This site on ribosomal protein L29 from Parvularculaceae mixes aromatic and aliphatic side chains with arginines and a lysine on a largely helical surface. A nanobody has to cover the greasy parts without leaving nearby charges buried and unpaired. All structures here are predicted, and every verdict on binding is computed from them rather than measured.

Target: MTDRANAETVREKIAELSDLRLQALAFRVWRAARSKQKKQRSRAMRLAPLFRAELKSRRLVESPAAE

Starting nanobody, the first lead: QVQLVESGGGLVQAGDSLRLSCAASGRTFSLYAMGWFRQALGKEREFVAVIGPGDGDTYYTDSVKGRFTISRDNAKNTVYLQMNSLKPEDTAVYYCARLVFFESPDPGSEGNYDYWGQGTQVTVSS

Predicted structure:
């Protein structure tokens, strides 16, 4: 089992989400990074960059480029 | 560009209720989490509450839990803060902000938010 293969599978599932579901789940992952439960917190910390990358790809977290 | 305009502040007595509104410009309001912060005179701005997109999952700072309720009306591009059982220590300028970037898991980290309102004053007399 490889972390790369697991990350690619999760990334594909994230890519299938609607904009609204992506933002809602990203928010829940962001909150879970403060969870008192260590397993939930650790999973959230691993997922957060994947959600961040997809939000950036859809331009939901960056300002449009000037010009 | 997003503009956020708070309203509904005022002078009230301890124990009173007050409802703040934050009107947001733009067509994608429902996609973003929205938060409330407050800044008392001589203090740093602090996190109060945040509401997520979609189902509107919420999170509050400990000092307001059970007294304040954040909500949103996506059709009106508006987020609300219902403040019950107000105390003199709730006196502050209240700001709304749009959560866009998940830079820090700390909801009080202002780097998570891209647009801020001008604020509305809430004064609670004893």
């Amino acid at each position: 089992m490889t972390d790369r293969a697991n990350a690619e599978t999760v990334r594909e599932k994230i890519a299938e989400l609607s904009d609204l579901r992506l933002q809602a789940l990203a928010f829940r992952v962001w909150r879970a990074a403060r969870s008192k439960q260590k397993k939930q917190r650790s999973r959230a910390m691993r997922l957060a960059p994947l959600f961040r990358a997809e939000l950036k790809s859809r331009r939901l977290v960056e300002s449009p480029a000037a010009e | 560009q997003v503009q956020l305009v708070e309203s509904g502040g005022g002078l009230v007595q301890a124990g009173d209720s007050l409802r703040l509104s934050c009107a947001a410009s733009g067509r994608t309001f429902s996609l973003y989490a929205m938060g409330w912060f407050r800044q008392a005179l001589g203090k740093e701005r602090e996190f109060v509450a945040v509401i997520g997109p979609g189902d509107g999952d919420t999170y509050y700072t400990d000092s307001v839990k059970g007294r304040f309720t954040i909500s949103r009306d996506n059709a009106k591009n508006t987020v609300y803060l219902q403040m019950n059982s107000l105390k003199p220590e709730d006196t502050a300028v209240y700001y709304c902000a749009r959560l866009v970037f998940f830079e820090s898991p700390d909801p009080g980290s202002e780097g998570n938010y891209d647009y801020w309102g001008q604020g509305t004053q809430v004064t609670v007399s004893s």

Numbering runs sequentially along each chain, not by an antibody scheme. Substitutions are always in the nanobody.

## Candidate 1

The Tyr59→Asn, Phe101→Leu variant shows no predicted gain or loss. Tyr59 in CDR2 rests on target Arg31, and Phe101 in CDR3 on target Arg52. The smaller replacements only graze these arginines, so neither ring seems essential here. The starting design stays the current lead.

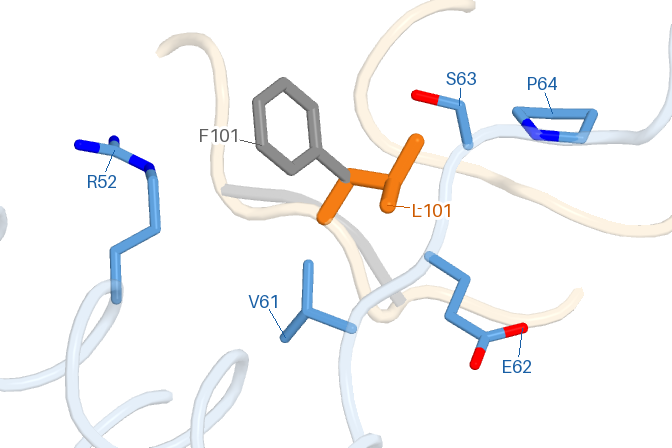
Phe101→Leu near target Arg52 and Val61, with the old side chain gray, the new one orange and target residues blue. The close-ups each come from a single predicted structure, whose polar contacts are dashed; only those that persist from model to model count as bonds in the text.

## Candidate 2

Against the current lead, Leu99→Ala with Val100→Leu is predicted to bind more weakly. In CDR3, Ala99 gives up leucine's packing on target Phe27 and Trp30, while Leu100 only brushes target Val61. Contacts shift elsewhere too, but thinner hydrophobic cover is a plausible cost. Neither is kept.

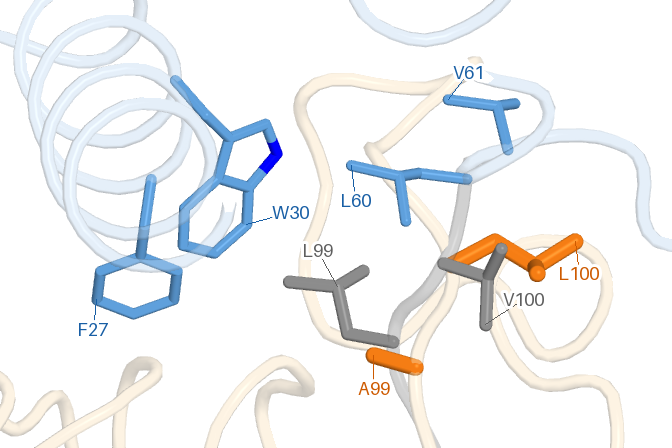
Leu99→Ala and Val100→Leu with target Phe27, Trp30, Leu60 and Val61.

## Candidate 3

The modelled effect of Asp55→Ser with Phe102→Leu is neutral. CDR2 position 55 has no lasting target contact either way. Leu102 in CDR3 keeps target Trp30 and Leu55 but loses Ala26 and Phe27, suggesting that a smaller hydrophobe can do enough of the ring's work. The lead is unchanged.

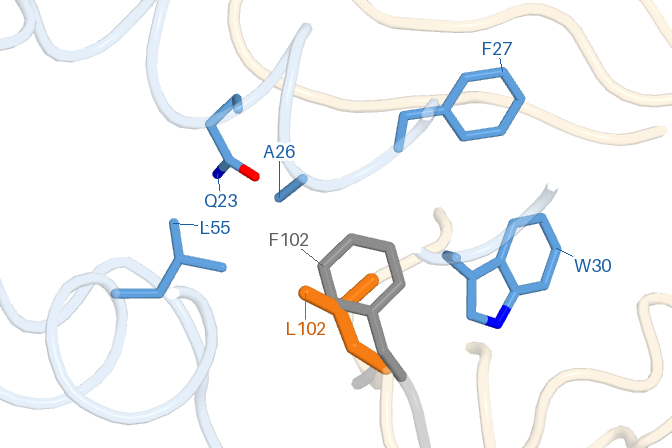
Phe102→Leu among target Ala26, Phe27, Trp30 and Leu55.

## Candidate 4

I'd call Gly52→Thr with Phe102→Tyr a loser for predicted binding. Gly52 in CDR2 just reaches target Phe27, and Phe102 sits in a hydrophobic patch. The variant has no reliable placement on the target, so crowding at 52 cannot be separated from the added hydroxyl at 102. Both are dropped.

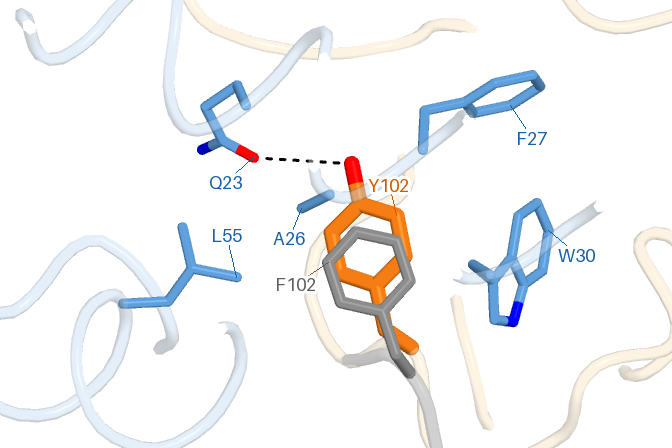
Phe102→Tyr with target Gln23, Ala26, Phe27, Trp30 and Leu55.

## Candidate 5

The Gly52→Glu, Phe102→Ile variant is a drop, expected to bind worse. It puts a charge where glycine lay near target Phe27 and trades a flat ring for a branched chain. Again the docking is too uncertain to read contacts from.

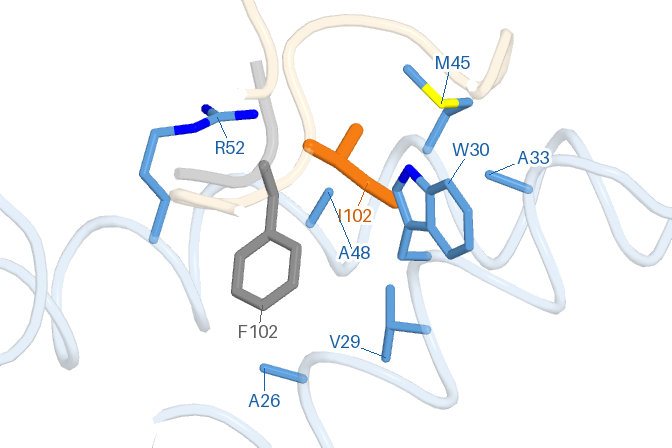
Phe102→Ile with target residues including Ala26, Trp30 and Arg52.

## Candidate 6

Gly52→Asn with Phe102→Leu gives weaker predicted binding than the current lead, and no dependable pose. Leu102 was tolerated in candidate 3, so suspicion falls on Asn52. All three replacements of Gly52 accompany an uncertain pose, suggesting that the loop needs glycine's small size or backbone freedom. The lead stands.

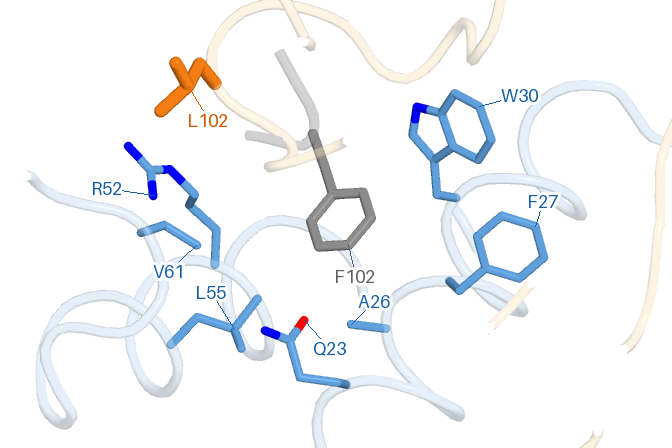
Phe102→Leu, laid onto the earlier design's pose, near target Phe27, Trp30 and Leu55.

## Candidate 7

The computed effect of Leu31→Glu with Pro107→Ser is negative, and neither is kept. Leu31 in CDR1 lies against target Asp19 and Leu20; Pro107 in CDR3 lies against target Trp30 and Arg34. The variant cannot be placed with confidence. Glutamate may be repelled by Asp19, and serine offers the tryptophan little nonpolar surface.

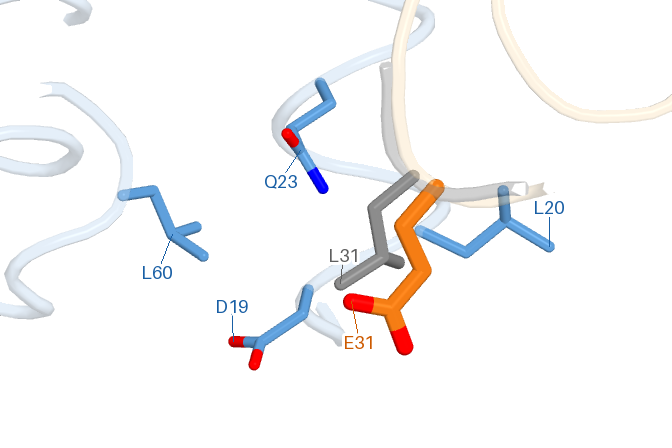
Leu31→Glu beside target Asp19, Leu20, Gln23 and Leu60.

## Candidate 8

I'd call Gly54→Leu with Val100→Asn a winner for predicted binding. Gly54 in CDR2 hardly reaches target Leu20, whereas leucine packs against both Leu20 and Ala24. Asn100 retains valine's contact with target Val61. The added hydrophobic cover is the likelier explanation, though neither substitution is tested alone. Both enter the current lead.

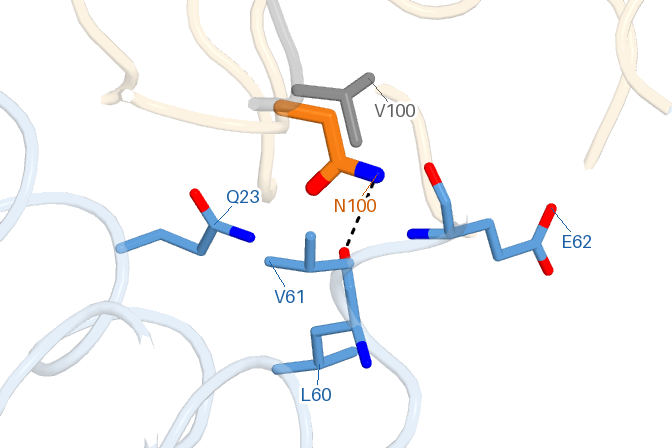
Val100→Asn near target Gln23, Leu60, Val61 and Glu62.

## Candidate 9

The Phe102→Tyr, Ser104→Thr variant is predicted to bind worse and is set aside. Tyr102 gains a hydrogen bond to target Gln23 and keeps Phe27, Trp30 and Leu55, but loses Ala26 and Arg52. Thr104 in CDR3 preserves serine's backbone hydrogen bond to target Trp30. The new polar bond may not repay the lost packing.

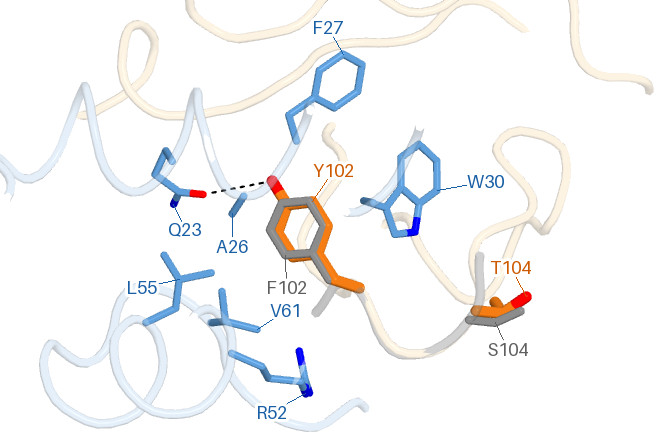
Phe102→Tyr and Ser104→Thr with target Gln23, Ala26, Trp30 and Arg52.

## Candidate 10

Compared with the current lead, Asp57→Thr with Tyr115→Val binds far more weakly in the model. Asp57 in CDR2 forms a salt bridge with target Arg28; threonine touches Phe27 and Arg31 but cannot pair charges. Val115 in CDR3 loses tyrosine's hydrogen bond and packing with target Glu67. Either loss could matter, and neither substitution is kept.

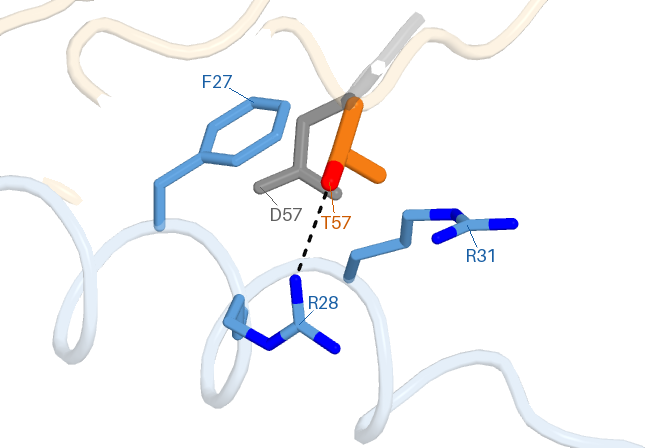
Asp57→Thr facing target Phe27, Arg28 and Arg31.

## Candidate 11

The predicted effect of Asn100→Gly with Asn112→Glu is negative. Gly100 nearly loses touch with target Val61. Glu112 in CDR3 meets target Trp30 more fully than asparagine does, but brings a charge to a nonpolar ring. Binder Pro105 also leaves target Arg34. The lead carries on unchanged.

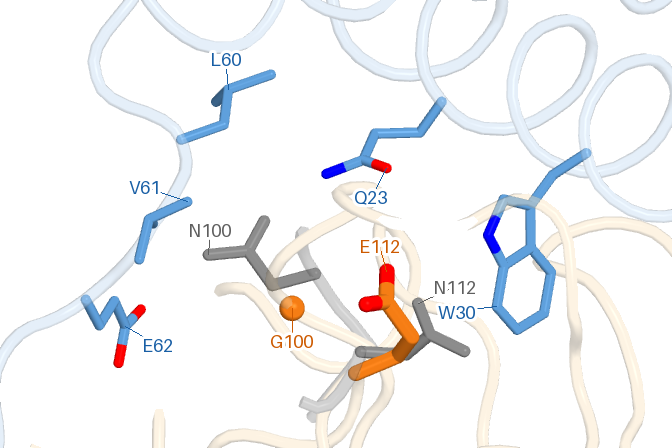
Asn100→Gly and Asn112→Glu with target Trp30 and Val61.

## Candidate 12

I'd call Pro105→Leu with Pro107→Ile a big winner for predicted binding. Both CDR3 prolines touch target Arg34, with Pro105 also on Ala33 and Pro107 on Trp30. Now Leu105 covers Trp30 and Ala33, and Ile107 covers Phe27 and Trp30, while binder Leu99 withdraws from both rings.

Binder Glu103 gains a salt bridge with target Lys56 and a backbone hydrogen bond to Arg52. Removing two prolines probably lets the loop resettle, with aliphatic chains against the aromatics. The pair shares the credit and joins the current lead.

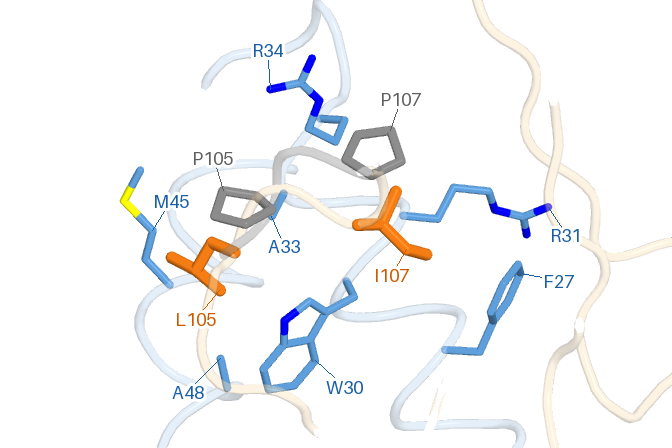
Pro105→Leu and Pro107→Ile around target Phe27, Trp30, Ala33 and Arg34.

## Candidate 13

The Ser30→Lys, Asn112→Asp variant is a drop, with poorer expected binding. Before and after, CDR1 position 30 only skims target Leu20 and position 112 only skims target Trp30. The contacts do not explain the decline.

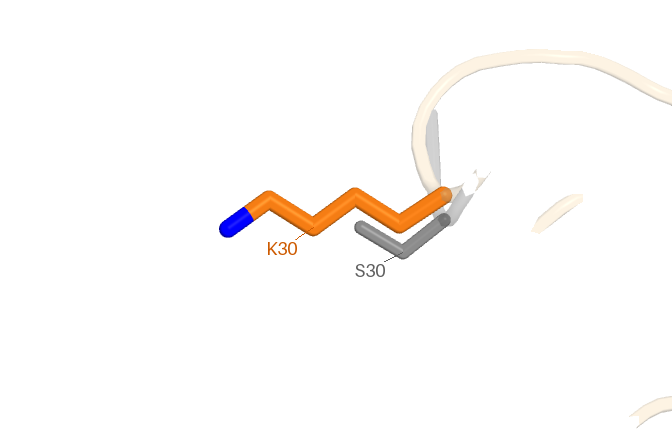
Ser30→Lys, with no target residue close enough to be drawn.

## Candidate 14

Asp57→Asn with Leu105→Ala is predicted to bind far more weakly than the current lead. Asp57 by now pairs with both target Arg28 and Arg31, and the neutral amide loses both bridges. Ala105 leaves target Trp30 and Ala33 for Met45, and binder Phe102 slips off Ala26, Trp30 and Leu55. Charge pairing and packing suffer together, so the blame cannot be divided. Both are discarded.

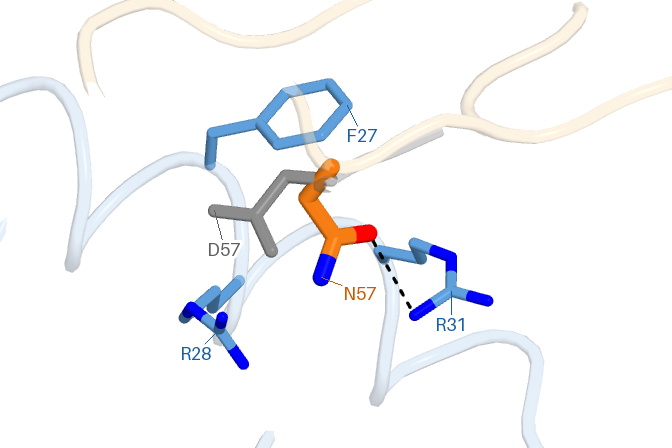
Asp57→Asn opposite target Phe27, Arg28 and Arg31.

## Candidate 15

The computed effect of Pro53→Gly with Leu54→Lys is strongly negative. In the lead, these CDR2 residues together cover target Leu20, Gln23 and Ala24. The variant finds no trustworthy pose. Glycine may loosen the loop, and lysine brings positive charge to a nonpolar spot near target Arg28. Neither goes forward.

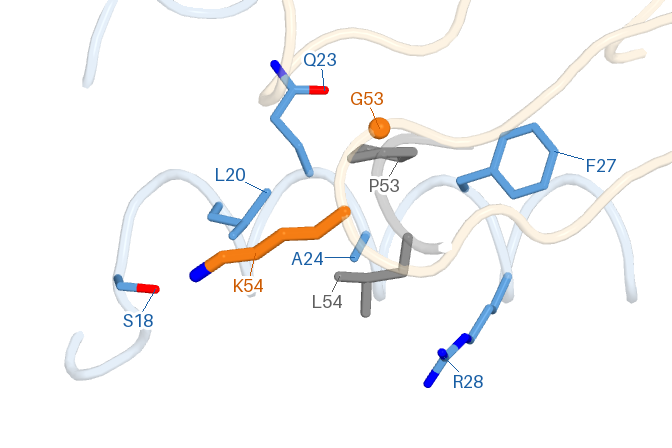
Pro53→Gly and Leu54→Lys, laid onto the earlier design's pose, near target Leu20, Gln23 and Ala24.

## Candidate 16

I'd call Thr58→Ile with Leu99→Trp a heavy loser for predicted binding. Ile58 in CDR2 keeps the backbone hydrogen bond to target Arg31. Trp99 packs on target Phe27 and Trp30, where leucine only grazes Phe27. However, binder Glu103 loses its bridge to target Lys56, and binder Tyr32 leaves target Gln23. The bulky indole may disturb an interface that is already well filled. The lead holds.

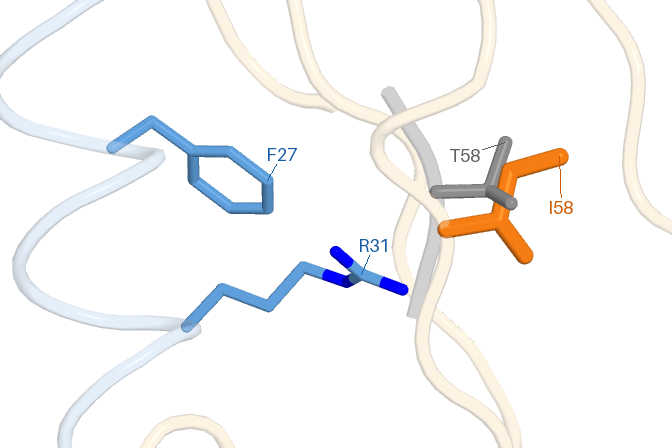
Thr58→Ile near target Phe27 and Arg31.

## Candidate 17

The Phe102→Tyr, Asn112→Ser variant is expected to bind worse and is dropped. Tyr102 moves from target Ala26, Trp30 and Leu55 to Lys56 and Val61, losing the backbone hydrogen bond to Arg52. Ser112 gives up a faint contact with Trp30, and binder Glu103 loses both its polar links. The hydroxyl may suit this patch poorly, although tyrosine is never tested alone.

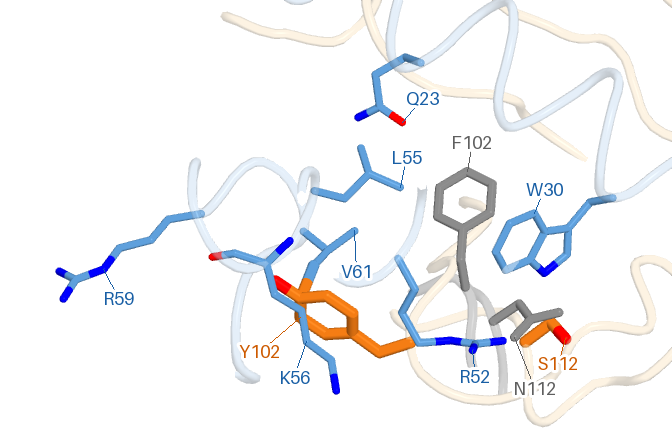
Phe102→Tyr and Asn112→Ser with target Trp30, Leu55, Lys56 and Val61.

## What the target wants

The best design is candidate 12, which carries Gly54→Leu, Val100→Asn, Pro105→Leu and Pro107→Ile. It is predicted to bind far better than the start, with a confidently modelled interface.

Final sequence: QVQLVESGGGLVQAGDSLRLSCAASGRTFSLYAMGWFRQALGKEREFVAVIGPLDGDTYYTDSVKGRFTISRDNAKNTVYLQMNSLKPEDTAVYYCARLNFFESLDIGSEGNYDYWGQGTQVTVSS

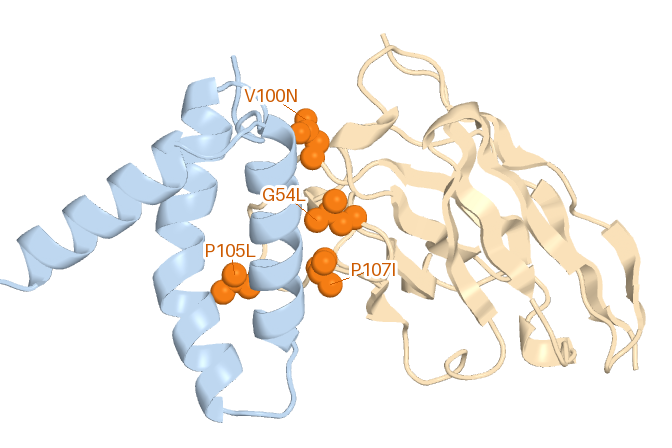
The final complex, with the target pale blue, the binder pale orange and side chains that differ from the start as orange spheres.

The predictions favor hydrophobic cover for target Phe27 and Trp30, supplied by binder Ala33, Val50, Phe102, Leu105 and Ile107. Leucine at 102 was tolerated in the starting design. Nonpolar binder residues at 31, 53 and 54 suit the patch around target Leu20 and Ala24.

Around this core, the models favor acidic binder residues: Asp57 for target Arg28 and Arg31, Glu103 for Lys56, and Asp106 for Arg34. Only Asp57 was varied, and both candidates that neutralize it fare far worse.

The predictions argue against replacing binder Gly52, putting charge at 31, 54 or 112, or using tyrosine at 102 or tryptophan at 99. Because every substitution came paired with another, each of these preferences remains an inference.